The target is a DUF6922 domain-containing protein, and the chain studied here may represent just one domain of it.

Target sequence: MIPKRLQGVLWSKRVSKLDKKRDAAYIVHQVLAHGGWQDLGWLIRTYGLGRIKRVFLDNPFRGYRPEKLNFAARILLGLKGFDEGKYGQTQLGRSR

Its binding site is largely helical and is approached by a nanobody (VHH) with this starting sequence: QVQLQESGGGLVQAGGSLRLSCAKSGRTSSFLVMGWFRQAPGKEREFVAAIRLSGGPTNYADSVKGRFTILRDKGMNTAYLQMNSLEPEDTAVYYCAALRANYDTGSAYEFWGQGTQVTVSS

Structure prediction before any mutation:
Amino acid sequence: MIPKRLQGVLWSKRVSKLDKKRDAAYIVHQVLAHGGWQDLGWLIRTYGLGRIKRVFLDNPFRGYRPEKLNFAARILLGLKGFDEGKYGQTQLGRSR
Amino acid sequence: QVQLQESGGGLVQAGGSLRLSCAKSGRTSSFLVMGWFRQAPGKEREFVAAIRLSGGPTNYADSVKGRFTILRDKGMNTAYLQMNSLEPEDTAVYYCAALRANYDTGSAYEFWGQGTQVTVSS
């Protein structure tokens, strides 16, 4: 059961139509990239840090601002290295 | 029953420094992440800095990068925010926040302090 308050973070689909298993990559990335700390609490309780880390690494996503990517990867998930170029929100070096 | 208590706020002249502390009270396991947020009058609460307590990586808002430093003590229950080169725009209530997460059980909780006022006069 996905909280209705997450609809502002999970904007691509109605929360009632999301499935925690099938839509895990979308949900994980959207909450990591755009959620507040309350939303991160829910994410951890729903998937566990281990599963979040696996989904994050196995499913690169280009929706992160740099400070959000650093927070998600290094601070929350404890990653020491990963291919940052696969996760940036803006296409660095691609103006316009 | 865990509470976060901020201290170290006050009035300081522009260009000055302050060091905020955030200590955990009550019985609890260690936090995964601690951080600071701030809210100026009429504005939304904004992120300032965060630190992973077990590894030490940090994250900063662009507006404070190079001027503020988040630190932790070795006891892993206290975070500090060293604020240098303070500007009037840094005037706000500063809130400590923490995330506790247990990898083995999947439990997670977020905690917030009551806030401490920082006022930077020109």

Residues are numbered sequentially along each chain, not by an antibody scheme. One part of the site runs from target W37 to K53 and includes I44, R45 and L49. The other runs from target R65 to G78 and includes N70, F71, I75 and L76. All structures and outcomes described here are computed rather than measured, and real binding may differ.

## Round 1: E110I

In this binder, E110I is predicted to strengthen binding. The original CDR3 glutamate rests against target Q38 and forms a salt bridge with target R45. Isoleucine gives up both and settles against target W37, while binder L99 loses contact with target L40. Nonpolar packing against the tryptophan ring appears to be worth more here than the charge pair. The variant becomes the incumbent, the best design so far and the basis for further mutation.

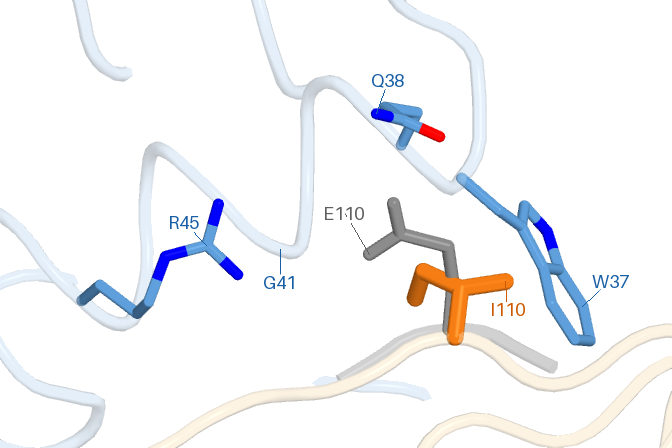
E110I, with the old side chain in gray, the new one in orange, and target W37, Q38, G41 and R45 in blue. Each close-up shows one of several predicted models, with close polar atoms joined by dashes; only those that persist from model to model count as bonds in the text.

## Round 2: R52M

For the binder carrying R52M, predicted association with the target is strongly disfavored relative to the incumbent. R52, in CDR2, hydrogen-bonds to the backbone of target I75 and L76 and lies against target I75 and G78. With methionine, the binder cannot be placed reliably. This side chain is long and flexible but donates no hydrogen bonds, which suggests that the polar end of arginine is an important anchor. The incumbent stands.

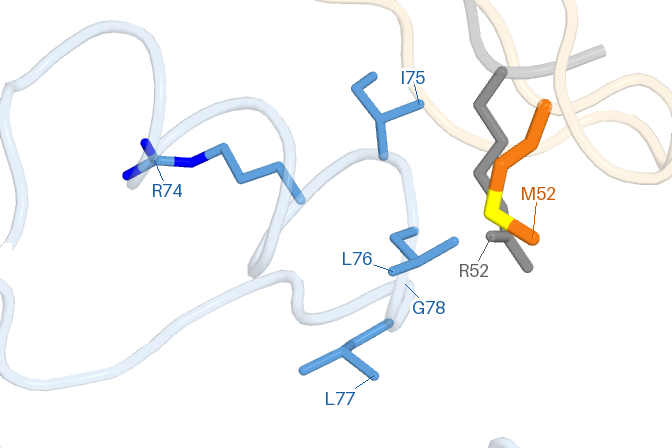
R52M beside target R74, I75, L76, L77 and G78.

## Round 3: R52L

In terms of modelled binding, R52L is a large step backward from the incumbent. Again no dependable complex emerges, so the new contacts are unknown. Leucine might suit target I75 chemically, but like methionine it cannot replace the hydrogen bonds to the target backbone. R52 is retained.

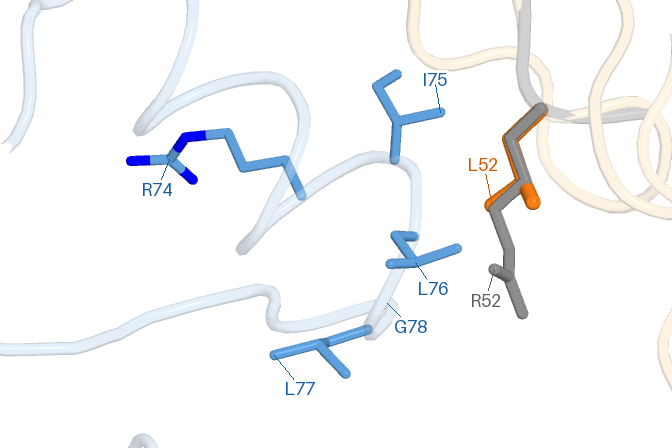
R52L with the target segment from R74 to G78.

## Round 4: G106N

The G106N variant's affinity for the target is estimated to be higher than that of the incumbent. Glycine at this CDR3 position only grazes target R45, whereas asparagine supplies a side chain that lies against it. The benefit plausibly comes from this added contact, made by a polar group compatible with a charged neighbor. G106N joins E110I in the incumbent.

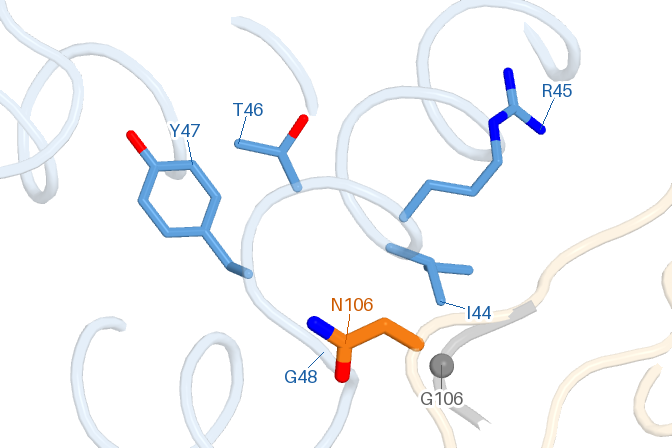
G106N near target I44, R45, T46, Y47 and G48.

## Round 5: V33I

When V33I is introduced into the incumbent, predicted binding holds steady. V33, in CDR1, sits against target W37 and I75. Isoleucine keeps these partners and reaches target L76, and binder P57 gains contact with target I75. The hydrophobic patch seems to accommodate the extra carbon without rewarding it, and valine stays.

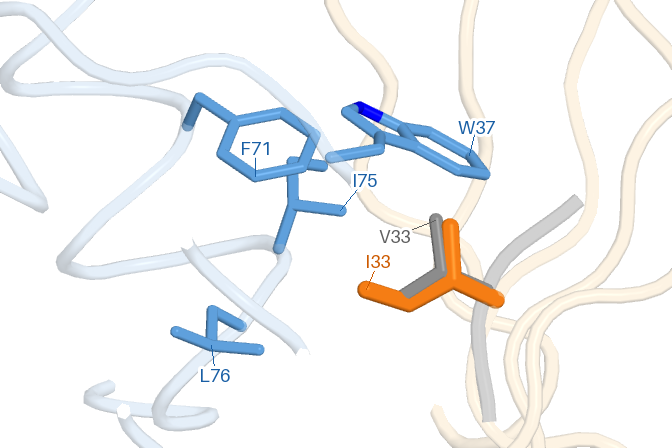
V33I among target W37, F71, I75 and L76.

## Round 6: P57D

For P57D, the computed consequence is that binding stays about the same. The CDR2 proline leans on target R74; aspartate preserves that contact and adds a salt bridge to target K80. The cost of taking water away from the charges may offset their attraction. The mutation is not carried forward.

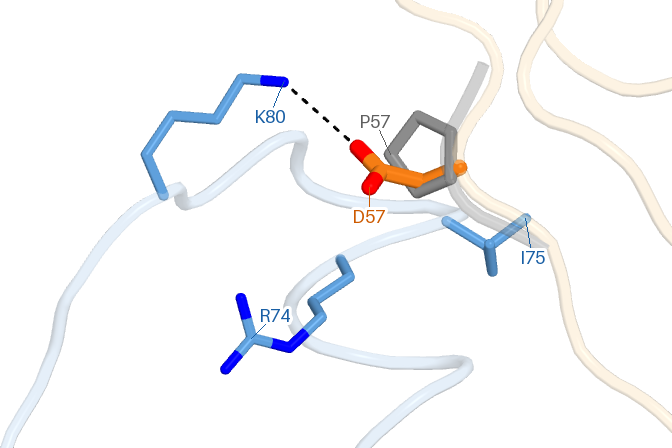
P57D with target R74, I75 and K80.

## Round 7: Y103W

In this binder, Y103W is not expected to alter binding appreciably. The CDR3 tyrosine covers target L49 and G50 and hydrogen-bonds to the backbone of target L77. Tryptophan loses that bond but spreads across target L49, G50, K53 and L77. Broader packing may roughly compensate for the lost polar interaction, and the incumbent keeps tyrosine.

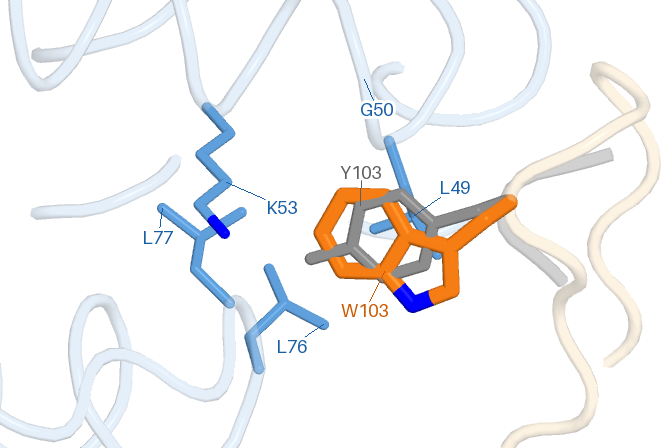
Y103W with target L49, G50, K53, L76 and L77.

## Round 8: A50W/N59G/Y103R/I110V

For the binder carrying A50W/N59G/Y103R/I110V, modelled association is disfavored relative to the incumbent. In CDR2, W50 retains contact with target F71 and extends to I75. G59, however, gives up the asparagine's hydrogen bond to target N70 and its close fit against target N70, F71 and I75. In CDR3, R103 finds no lasting partner in place of the tyrosine's, while V110 touches target Q38 as well as W37.

Binder F47, A98 and W112 also gain interactions with target W37. The losses at positions 59 and 103 may outweigh these additions, although no mutation can be blamed individually. The set is discarded.

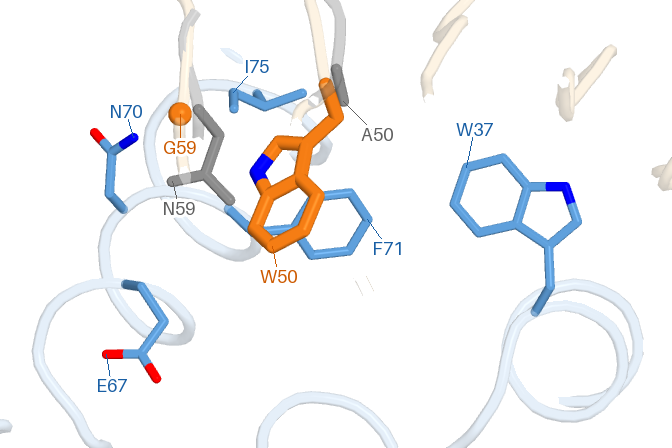
N59G and A50W with target W37, E67, N70, F71 and I75.

## Round 9: I51V

In terms of predicted binding, I51V is neither a gain nor a loss. Both side chains at this CDR2 position only brush target I75, so removing a carbon probably changes little at the interface. The incumbent is unchanged.

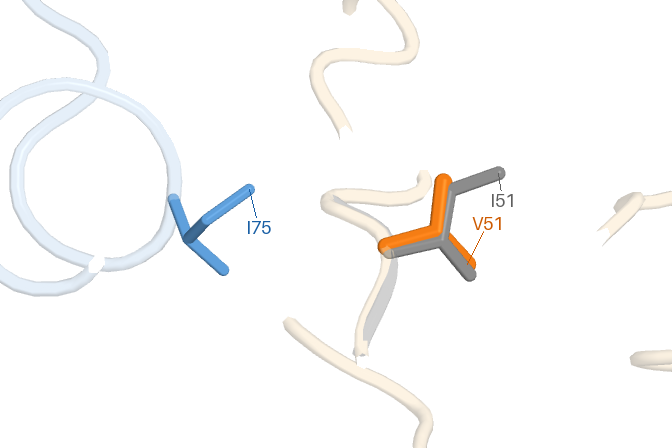
I51V beside target I75.

## Round 10: F31L/G55S/P57A/S107F

The affinity of the F31L/G55S/P57A/S107F variant is estimated to exceed that of the incumbent. Positions 31 in CDR1 and 55 in CDR2 make no persistent target contact before or after mutation. A57 loosens the proline's contact with target R74 and only skims R74 and I75. In CDR3, S107 lightly touches target I44 and R45, and F107 keeps just the marginal contact with I44.

Elsewhere, binder framework residue D62 gains a salt bridge to target R65. A small change in loop shape or docking could be responsible, but the mutated residues' own contacts do not explain the gain. All four mutations enter the incumbent, with none individually credited.

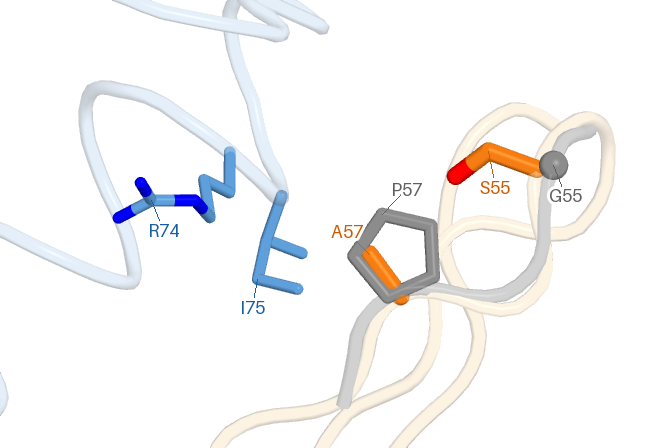
P57A and G55S with target R74 and I75.

## Round 11: L32Y/V33I/F107Y/I110Y

When L32Y/V33I/F107Y/I110Y is introduced into the incumbent, computed binding declines. In CDR1, Y32 firms up faint contacts with target L49 and L76 and hydrogen-bonds to the L76 backbone, while I33 again reaches target L76. Y107 remains peripheral. Y110 extends from target W37 to Q38 and G41, hydrogen-bonding to the backbone of W37 and G41.

Against these gains, packing is lost between binder N59 and target N70, binder L99 and target W37, and binder A101 and target I44. The larger side chains may make their contacts by displacing established ones. The set is not adopted.

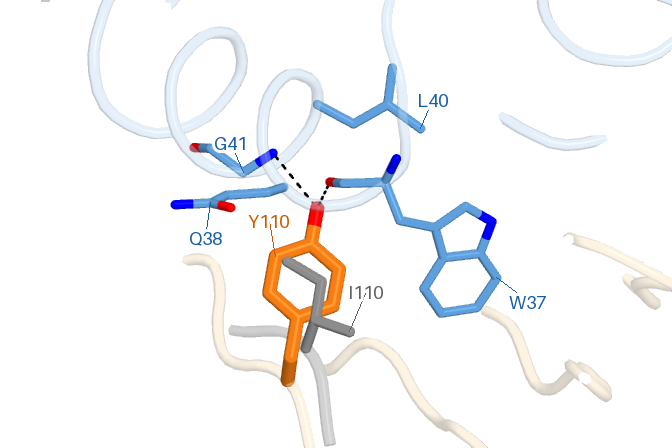
I110Y with target W37, Q38, L40 and G41.

## Round 12: L32F/A101Q/N102W/F107M

The predicted consequence of L32F/A101Q/N102W/F107M is much weaker binding. F32 fits more closely than leucine against target L49 and L76, and M107 trades a glancing contact with target I44 for packing against R45. Yet Q101 loses the alanine's snug contact with target I44, and W102 lacks even the asparagine's faint touch on target L49. Binder Y103 no longer covers target L49 and G50, and the salt bridge from binder D62 to target R65 disappears. The combined bulk may unseat CDR3, and the incumbent stands.

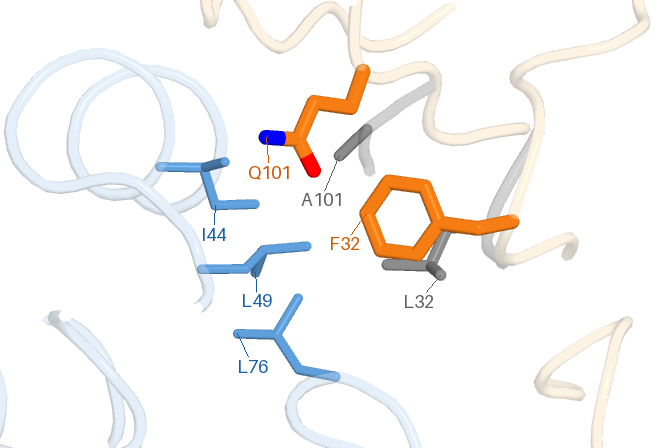
L32F and A101Q with target I44, L49 and L76.

## Round 13: V33H

In this binder, V33H is predicted to reduce binding sharply. Histidine adds target F71 and L76 to the valine's partners, W37 and I75. However, binder L99 parts from target W37, and binder D62 loses its salt bridge. Since isoleucine is tolerated here, the likely difficulty is fitting a polar, rigid ring into a hydrophobic patch. Valine is retained.

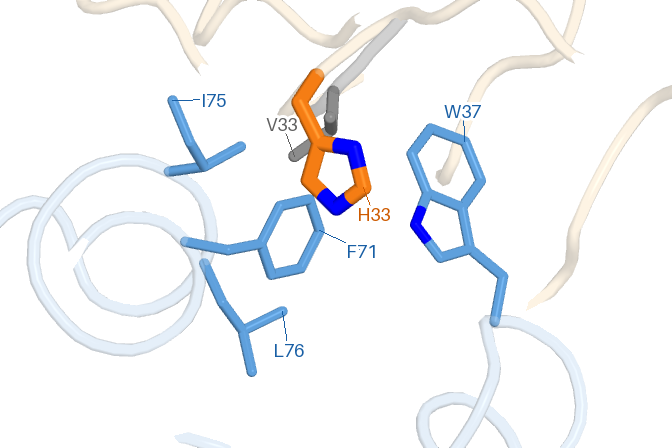
V33H among target W37, F71, I75 and L76.

## Round 14: G35Y/R52H/N59V/L99M

For the binder carrying G35Y/R52H/N59V/L99M, association is computed to be heavily disfavored relative to the incumbent. No trustworthy binding geometry results. The set replaces R52 and N59, the latter hydrogen-bonded in the incumbent to target N70 and the backbone of target E67 and F71. It also alters the surroundings of target W37, which binder G35 grazes and L99 presses against. Losing R52 could suffice, given rounds 2 and 3, but the effects are not separated. Nothing is carried forward.

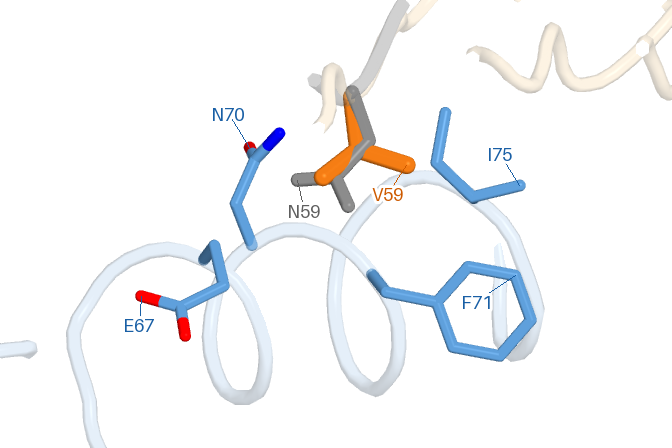
N59V with target E67, N70, F71 and I75.

## Round 15: V33A/N59L/L99Y/N106S

In terms of expected binding, V33A/N59L/L99Y/N106S falls far behind the incumbent. Although R52 is present, the modelled complex is too uncertain to interpret. Chemically, alanine offers less surface to target W37 and I75, leucine cannot reproduce the side-chain hydrogen bonds of binder N59, tyrosine may crowd target W37, and serine has less reach toward target R45. Any of these could contribute, and the set is rejected.

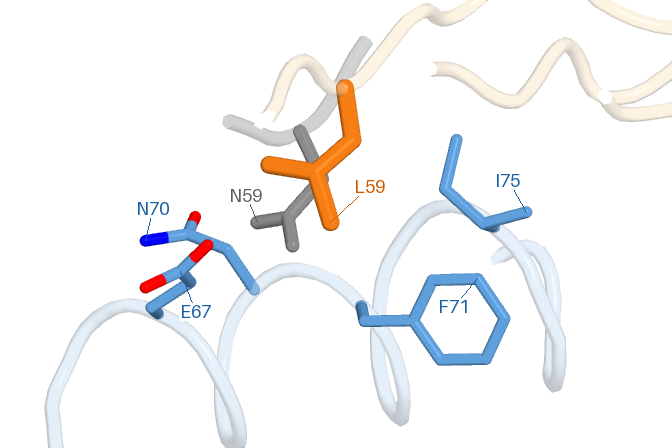
N59L with target E67, N70, F71 and I75.

## Round 16: A108L

The A108L variant's affinity is estimated to be far lower than that of the incumbent. This CDR3 alanine nestles against target G41 and I44, with its backbone hydrogen-bonded to target R45. Leucine additionally reaches target L40 but loses that bond.

Binder N106, F107 and I110 gain contacts with target G48, R45 and Q38, respectively. Meanwhile, binder A101 leaves target I44, and binder Y103 loses its contact with target G50 and its bond to L77. This pattern suggests that leucine is too large for the space and shifts the loop. Alanine stays.

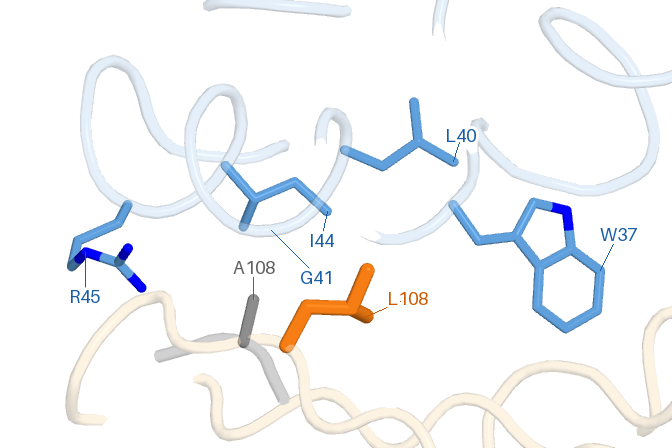
A108L with target W37, L40, G41, I44 and R45.

## The resulting interface

The best design overall is the incumbent from round 10, which carries F31L/G55S/P57A/G106N/S107F/E110I. It is predicted to bind far better than the starting nanobody, and its interface is modelled with confidence.

Final sequence: QVQLQESGGGLVQAGGSLRLSCAKSGRTSSLLVMGWFRQAPGKEREFVAAIRLSSGATNYADSVKGRFTILRDKGMNTAYLQMNSLEPEDTAVYYCAALRANYDTNFAYIFWGQGTQVTVSS

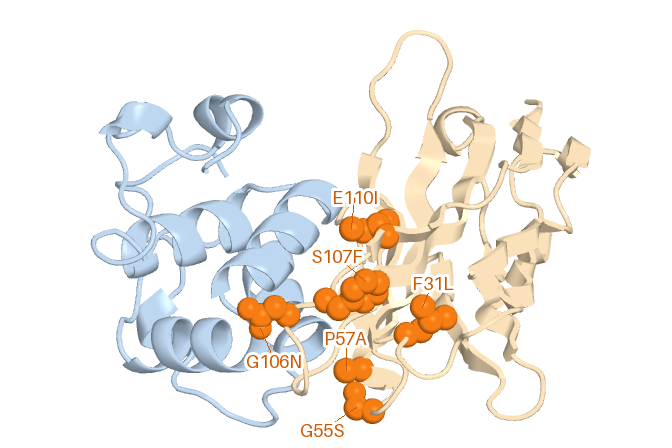
The final complex, with the target in pale blue, the binder in pale orange, and side chains that differ from the start as orange spheres.

The predictions favor a binder that surrounds target W37 with nonpolar side chains, here V33, F37, A97, L99 and I110. Position 110 does better with isoleucine than glutamate, and position 33 accepts valine or isoleucine but not histidine. CDR2 supplies polar anchors: R52 for the target backbone at I75 and L76, and N59 for the region around target N70. The evidence for N59 is less direct because it is only replaced in combination, and the salt bridge from binder D62 to target R65 is likewise never tested alone.

Along the target surface from G41 to K53, the predictions favor a close-fitting CDR3, with alanine at 108 and probably 101, an aromatic ring at 103, and asparagine rather than glycine at 106. They argue against hydrophobic replacements for the polar anchors and against added bulk at the alanines facing target I44, where new contacts can come at the expense of the existing fit.